Near the end of a helix in our target sat a glycine, its backbone unshielded by any side chain, with phenylalanines and glutamates close by. The target was an archease domain-containing protein from Desulfatibacillum, and the binder was a helical minibinder of 77 residues. Every structure and binding effect here was predicted by a model, and none should be taken as an experimental finding.

The target sequence was: MKKKTEYTLIDHTADYGFTLCAESPEELFANAALALTDLMLGDSPVEPRLKHRIEVEGEDRTDLMVNWLREILFLFAGEGEAFSHAEVETAEESFLCATVYTEAYDPEKHEILEEIKAVTYHQARVEQTDGGWECQVICDV

The binder began as: GRRRSRESDEEEDEDEEERRLRRRLARLLWQLNRATDIYEVGIASGYPPYTLEMYAERIVEVGIEIREVMEELARRR

Here is the predicted structure of the unmutated complex.
């Protein structure tokens, strides 16, 4: 069963990415990984067959988000594992700890909608808002 | 008879193994292409050296696996 999240697609000219909101930073980071995966795989189902404990550092929350999503991209493009969902245990200003669930990429099961080549700092942001948290992420394709 | 039936089962098993090897090869080639593309773009995007090295190591590992699968496919004709 595939986890879902709500996000707004950014897709014009050379900018491809998303914005989204969440009630907590842990939820924001988990949902951002889902959004990144939706951009790459769309509605393709991903089963949680493998798991990884991942710790990520950053200089601030925006840097942390970029580094976090670069880890998710590496699992897919480097290790050949599609992201299913994450249980983010802690998302502090400079540190994140999560359990990430994946399965091996299978072209008969996972249809690639877009091949993301990089998660960038371009217009990247993570901000606290009046009722939660918001982020924007732009990718190279 | 029985011998013909067993030979047909063995041919189906060998055909299935060849299909598995070819699917694995296709996935490995895809991984090589993705890792290489990301390595190149990652330099311009400011990926840290440790991350670039992780991609470089995967490229080598995948290349070795590709050669091994191709050698096995060649033995099976």
């Amino acid at each position: 069963m595939k986890k879902k999240t709500e996000y707004t697609l950014i897709d014009h000219t050379a900018d491809y990415g998303f914005t989204l909101c969440a009630e907590s930073p842990e939820e924001l980071f988990a949902n951002a990984a889902l959004a990144l995966t939706d951009l790459m795989l769309g509605d393709s189902p991903v089963e949680p067959r493998l798991k990884h404990r991942i710790e990520v550092e950053g200089e601030d929350r925006t840097d942390l988000m970029v580094n976090w999503l670069r880890e998710i991209l590496f699992l897919f493009a480097g290790e050949g594992e599609a992201f299913s969902h994450a249980e983010v245990e802690t998302a502090e200003e400079s540190f994140l700890c999560a359990t990430v669930y994946t399965e091996a990429y299978d072209p008969e099961k996972h249809e690639i909608l877009e091949e993301i080549k990089a998660v960038t700092y371009h217009q990247a942001r993570v901000e606290q808002t009046d009722g939660g948290w918001e982020c924007q992420v732009i990718c190279d394709v | 008879g029985r011998r013909r039936s067993r030979e047909s089962d063995e041919e189906e098993d060998e055909d299935e193994e060849e299909r598995r090897l070819r699917r694995r090869l296709a996935r490995l080639l895809w991984q090589l292409n993705r890792a290489t593309d990301i390595y190149e773009v990652g330099i311009a995007s400011g990926y840290p050296p440790y991350t670039l090295e992780m991609y470089a190591e995967r490229i080598v590992e995948v290349g070795i696996e590709i050669r091994e699968v191709m050698e096995e496919l060649a033995r099976r004709r």

That glycine was G78. The binder's first helix lay against the target's L73, F76 and A77, reaching the loop residues Y105 and E115 and the strand residue K117. Its second helix covered F74 and G78. Each trial mutated the parent, meaning the best design so far, and was compared with it.

Trial 1 made A35L/V41Y/M54R/R58K, and the result was predicted to bind better. On the first helix, A35 had only grazed the target's A77, whereas leucine rested on both A77 and G78. Position 41 moved from the target's K117 to A118. On the second helix, R54 kept methionine's contact with F74 and added a salt bridge to E71, while K58 preserved the bridge to E79 but lost a hydrogen bond to the G78 backbone. Fuller packing and complementary charge may both have contributed. All four mutations went into the new parent.

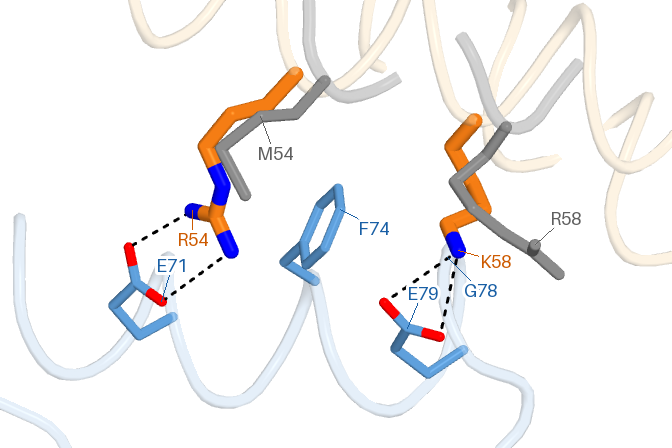
R58K and M54R beside the target's E71, F74, G78 and E79, with old side chains gray, new ones orange and target residues blue. Here and below, any dashes link polar atoms that lie close in one sampled model; the discussion ignores those that don't recur across predictions.

In trial 2, W30F/Q31L/I38S was expected to hurt badly. W30 had lain against the target's F76, Y105 and I112 and hydrogen-bonded to E115, Q31 had bonded to the G78 backbone, and I38 had touched L73. The mutations removed hydrogen-bonding groups and hydrophobic bulk together, and the model could not place the variant reliably. The parent stayed.

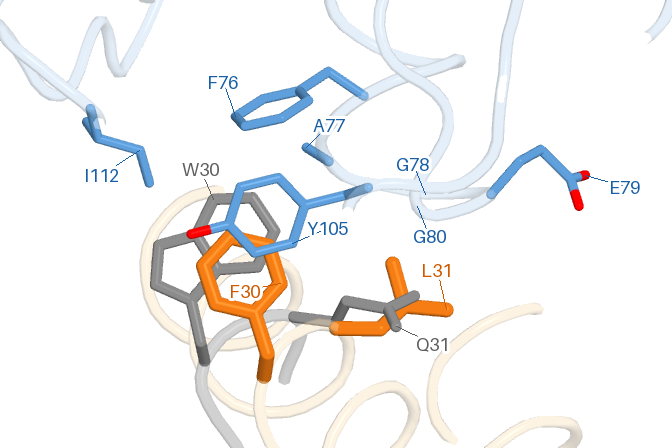
W30F and Q31L near the target's F76, A77, G78, G80, Y105 and I112.

Trial 3 took Q31L alone, and it too was predicted to bind far worse. No trustworthy complex emerged. Leucine cannot replace glutamine's hydrogen bond to the target's G78 backbone, which suggested that this parent relied on that bond.

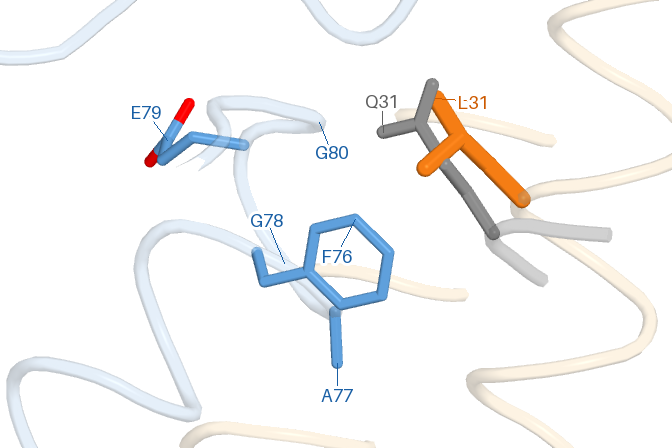
Q31L beside the target's F76 through G80.

R23I, in trial 4, was expected to help. Earlier along the first helix, arginine had formed a salt bridge with the target's E108; isoleucine instead settled against P107. The binder's R27 also gained a hydrogen bond to the Y105 backbone, although W30 and Y47 lost theirs to the target's E115 and R70. An exposed salt bridge competes with water, so a nonpolar contact with this loop may have been worth more. I23 was carried forward.

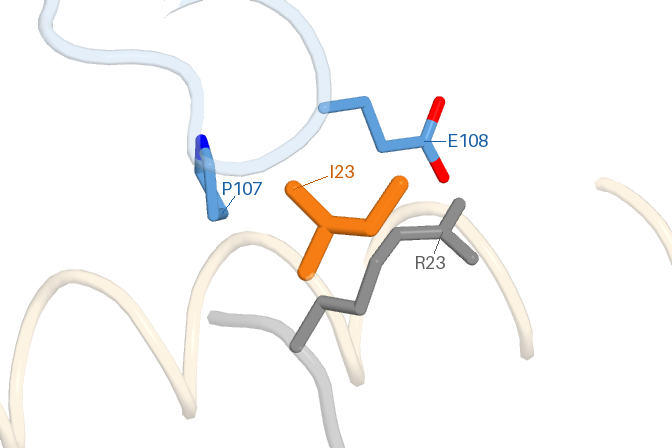
R23I next to the target's P107 and E108.

Trial 5 combined Q31E/L35V/R54Q, and predicted binding fell sharply. The parent's Q31 had bonded to the target's G78, L35 had covered A77 and G78, and R54 had paired with E71. Glutamate ordinarily cannot donate a hydrogen bond, valine has less reach, and glutamine has no charge. Any of these could have mattered, but the variant's placement was too uncertain to say.

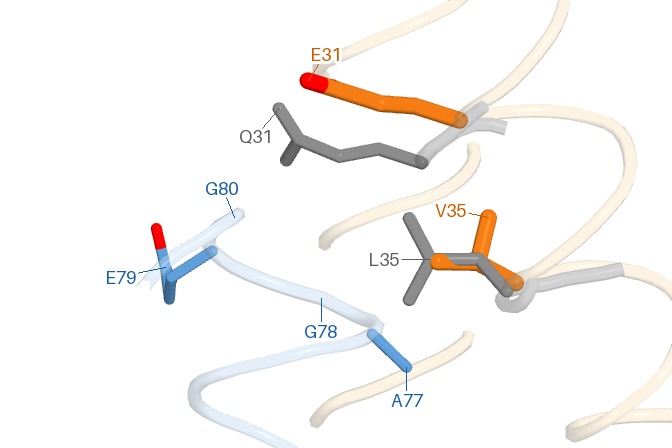
Q31E and L35V near the target's A77, G78, E79 and G80.

With D37E/I38L/K58E in trial 6, the design was predicted to bind much worse. Position 37, which had brushed the target's K117, now put its negative charge near E115. Position 58 exchanged its salt bridge with E79 for a like-charge encounter, and L38 kept L73 but lost K117. Repulsion from the target's glutamates was a plausible cause, although the leucine could have shared the blame.

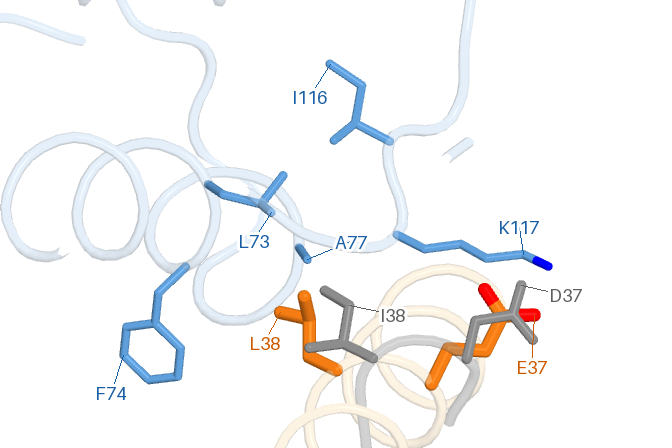
I38L and D37E among the target's L73, F74, A77, I116 and K117.

Trial 7 returned to Q31L, now in the parent carrying I23, and again it was expected to hurt severely. Glutamine had bonded to the target's G78 backbone and leaned on G80; with leucine, no dependable binding arrangement appeared. The change at position 23 had evidently not made up for that loss.

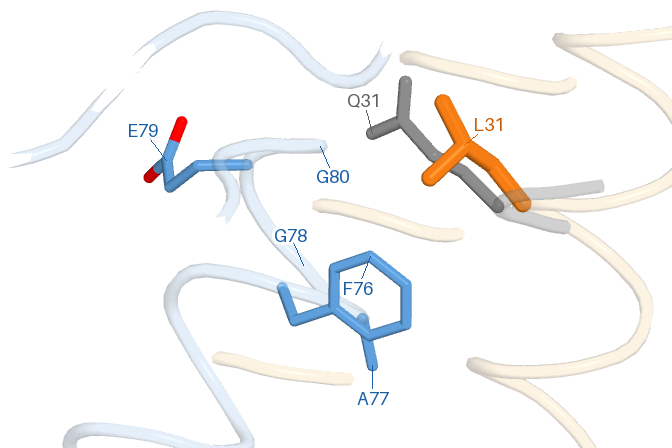
Q31L alongside the target's F76, A77, G78, E79 and G80.

For trial 8 the mutations were R27E/L35D/Y41S, and the prediction was far worse binding. R27 had held the target's Y105, L35 had covered A77 and G78, and Y41 had reached A118 and hydrogen-bonded to D140. The variant could not be positioned with confidence. Aspartate seemed poorly suited to a nonpolar patch, and serine too short to stand in for tyrosine, but neither was tested alone.

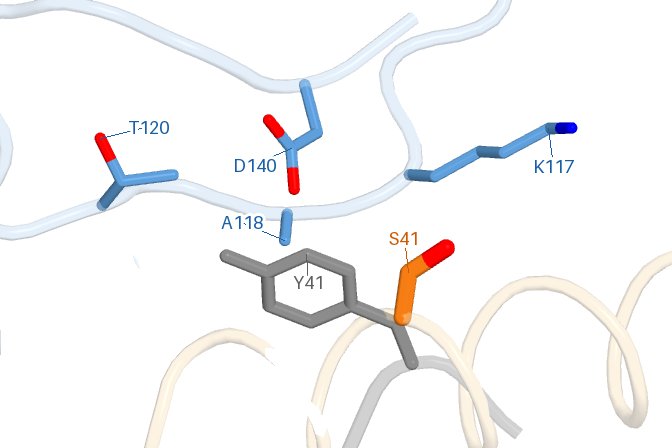
Y41S near the target's K117, A118, T120 and D140.

Trial 9 isolated I38L, which was predicted to bind worse. Isoleucine had touched the target's L73 and K117, while leucine touched L73 and A77. Farther away, the binder's R27 let go of Y105. The two side chains are the same size and branch differently, so shape apparently mattered here. The parent kept I38.

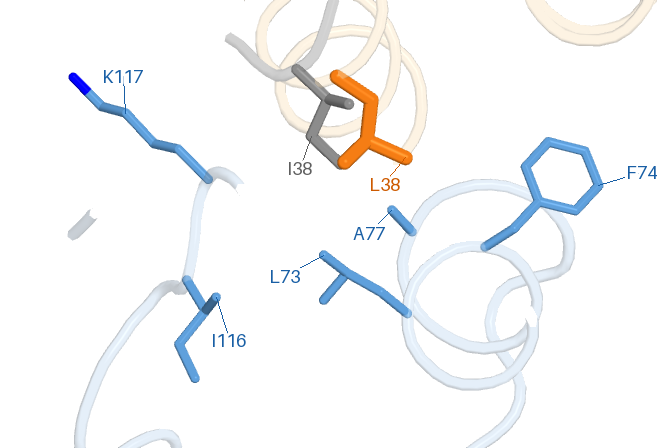
I38L with the target's L73, F74, A77, I116 and K117.

In trial 10, E7R was expected to make little difference. Near the start of the first helix, neither side chain made lasting contact with the target, which probably explained why reversing the charge was tolerated. It was not kept.

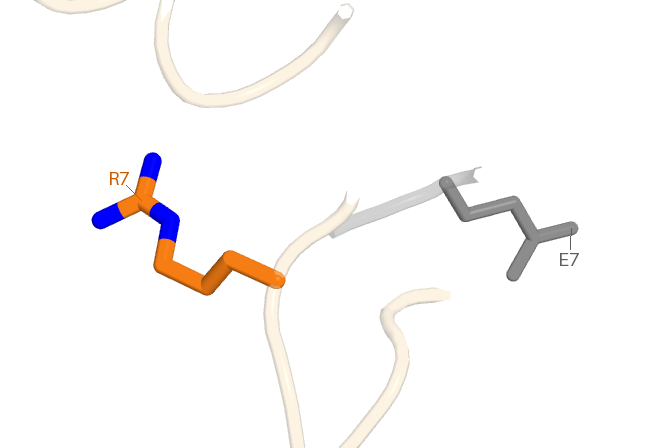
E7R, with the old binder laid onto the new pose and no target residue close enough to draw.

R27T, in trial 11, left predicted binding about the same. Arginine had lain against the target's Y105 and bonded to its backbone, whereas threonine only skimmed Y105 and P107. Those arginine contacts therefore seemed dispensable, though the parent remained as it was.

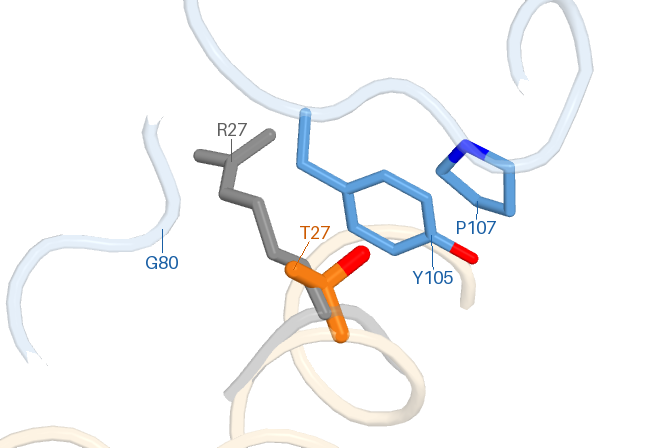
R27T near the target's G80, Y105 and P107.

Trial 12 made Q31L/L35F/K58L, a combination expected to hurt greatly. It removed the groups that bonded to the target's G78 and paired with E79, and put a bulky ring where leucine had met A77 and G78. No credible complex resulted. Since Q31L alone had done as much to this parent, we learned little about the other two.

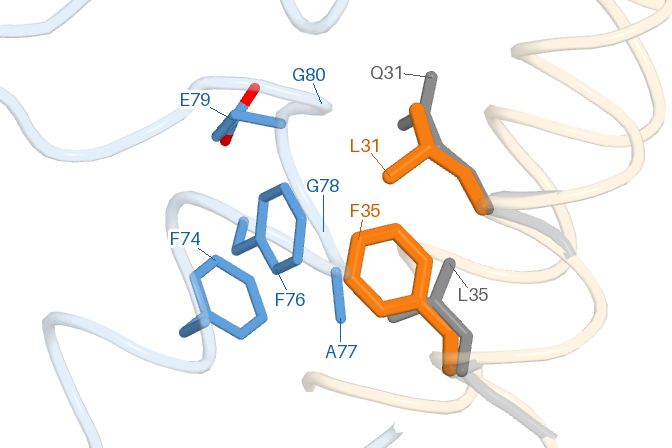
Q31L and L35F near the target's F74 and F76 through G80, with the variant laid onto the parent's pose.

In trial 13, R27S/R34Y/L35M was predicted to bind about as well as the parent. S27 made only light contact with the target's Y105 and P107, and M35 covered A77 and G78 as leucine had. Y34 gave up arginine's salt bridge to E115, but spread across F76, A77, E115 and I116 and bonded to the I116 backbone. A large neutral residue thus seemed acceptable at position 34. None of these was carried forward.

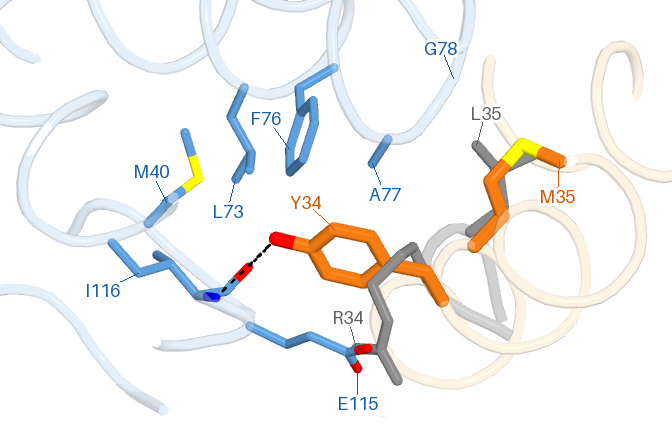
R34Y and L35M among the target's L73, F76, A77, G78, E115 and I116.

Trial 14 brought R34V/D37Q/Y55Q, and far worse binding was predicted. R34 had reached the target's A77 and E115, D37 had grazed K117, and Y55 on the second helix had rested on F74. A shorter residue at 34 or the missing ring at 55 might have cost packing, but the model offered no reliable structure to check.

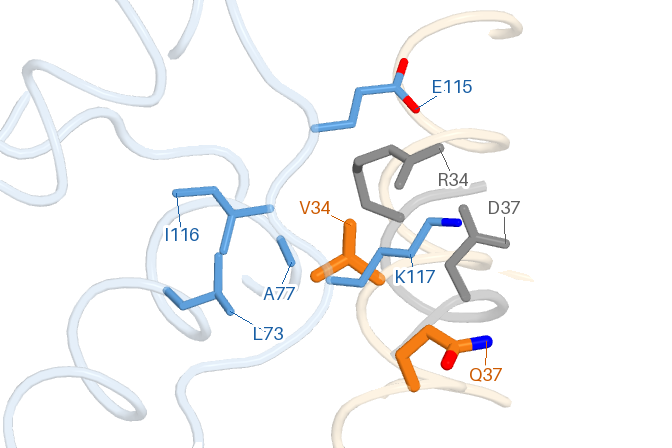
R34V and D37Q near the target's L73, A77, E115, I116 and K117.

W30K/R34M/I64E, in trial 15, was expected to help. Tryptophan had packed against the target's F76 and Y105; lysine laid its hydrocarbon stem along Y105 and I112 and formed a salt bridge with E115. M34 lost arginine's bridge to E115 but covered F76 as well as A77. The two positions had roughly exchanged jobs, perhaps matching charge and nonpolar surface better. The binder's N33 also gained a hydrogen bond to E115, while position 64 on the second helix had no steady target contact before or after. All three mutations entered the parent, with their separate effects unknown.

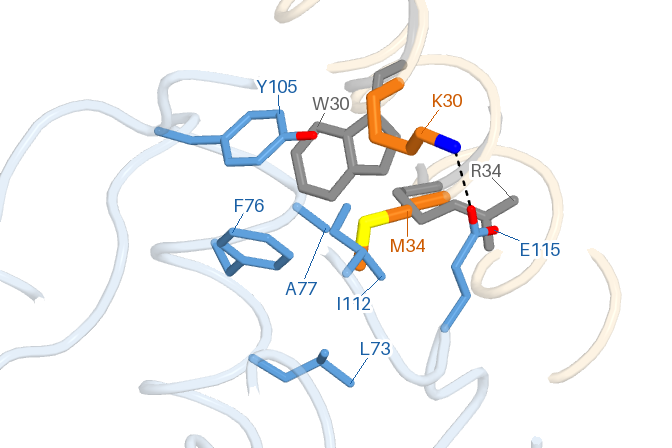
W30K and R34M beside the target's F76, A77, Y105, I112 and E115.

Trial 16 made M34A, and the variant was predicted to bind much worse. Alanine lost the packing on the target's F76 and A77 and scarcely reached E115. The binder's R19, I23 and A26 also lost contacts with the loop at P107 and E108. Methionine's reach apparently helped seat the whole helix, so it stayed.

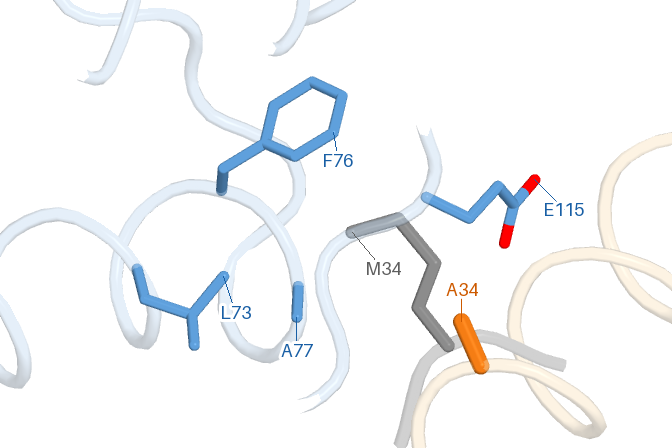
M34A near the target's L73, F76, A77 and E115.

No appreciable effect was expected from E11N in trial 17. Neither residue at this early position in the first helix engaged the target consistently, and the parent was unchanged.

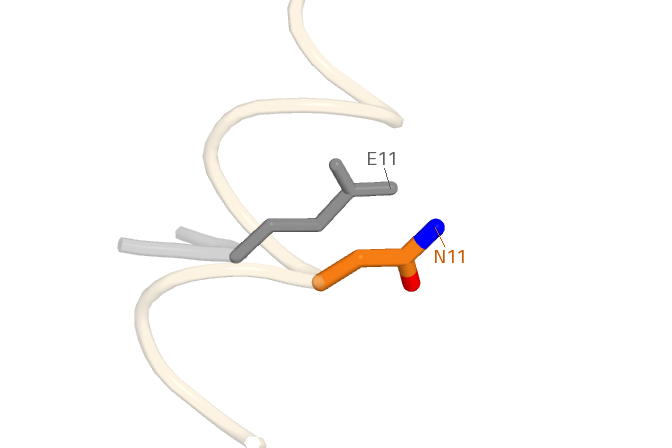
E11N, with no target residue near enough to be drawn.

Trial 18 tested R19Q/I38F/R54E, which was expected to hurt. Q19 reduced a salt bridge with the target's E108 to a hydrogen bond, and E54 kept F74 but lost the bridge to E71. F38 retained L73 and K117 and added A77. The lost charge pairs, or an awkward fit for the ring, may have outweighed that extra contact. The mutations were dropped.

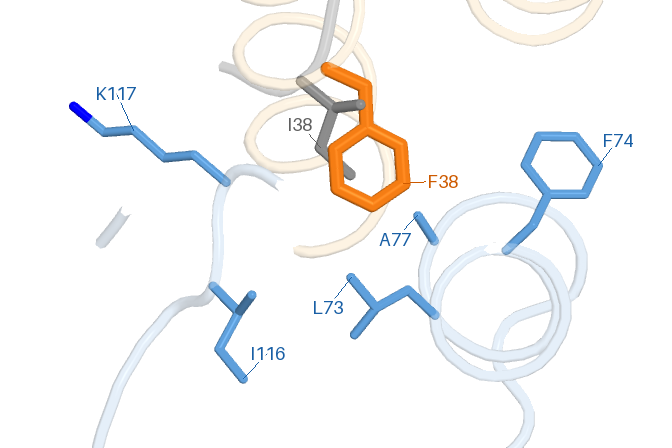
I38F among the target's L73, F74, A77, I116 and K117.

In trial 19, E11N/Q31L/V62R was predicted to bind better. N11 remained away from the interface. Position 31 lost glutamine's hydrogen bonds to the target's A77 and G78 backbone, and leucine nestled against F76, G80 and Y105. On the second helix, where V62 had made no steady contact, arginine now bonded to the G78 backbone. R62 may have taken over glutamine's job and freed position 31 for packing. The earlier replacement of W30 may also have made room, and the trial could not separate these explanations. All three mutations were kept.

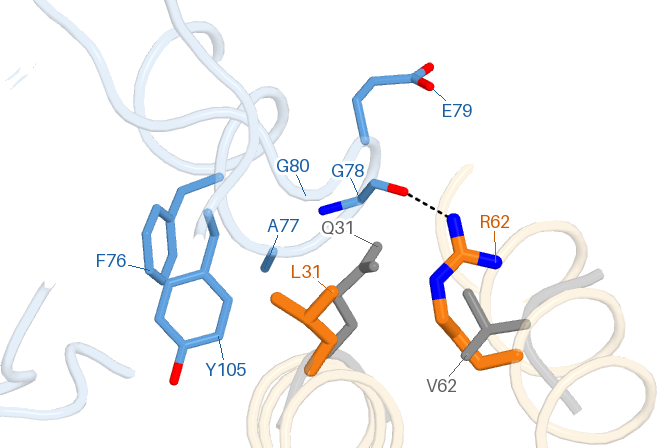
Q31L and V62R beside the target's F76 through G80 and Y105.

That design was the best overall, with a confidently modelled interface, and was predicted to bind far better than the starting one.

Its sequence was: GRRRSRESDENEDEDEEERRLRIRLARLLKLLNMLTDIYEYGIASGYPPYTLERYAEKIVERGEEIREVMEELARRR

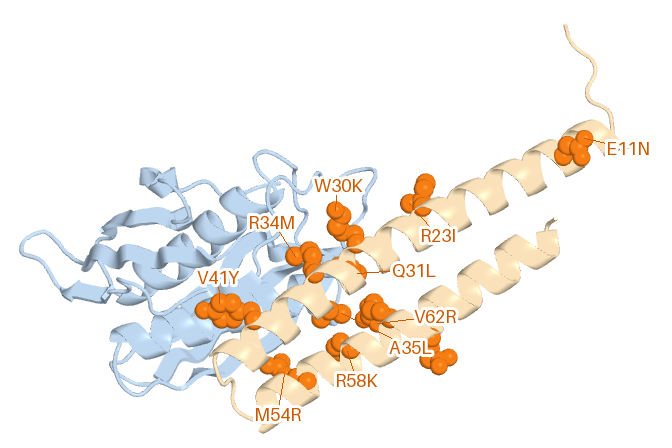
The final complex, with the target pale blue, the binder pale orange and side chains that differ from the start shown as orange spheres.

So what did this target want? The predictions favored nonpolar packing from the first helix: a side chain with the reach of methionine at 34 over F76 and A77, isoleucine at 38 against L73 and K117, and isoleucine at 23 by the P107 and E108 loop. Leucine at 35 and tyrosines at 41 and 55 accompanied these, though they were never tested singly. The predictions also favored a hydrogen-bond donor for the G78 backbone, supplied by the binder's Q31 or R62; leucine at 31 was expected to help only in the design that also carried K30, M34 and R62. Around that core, the preferred design set positive charges at 19, 30, 54 and 58 against the target's E108, E115, E71 and E79, respectively.

Binder positions 7, 11 and 27 appeared tolerant of change. The predictions argued against small residues at 34, leucine at 38, new negative charge facing the target's glutamates, and leaving the G78 backbone without a partner.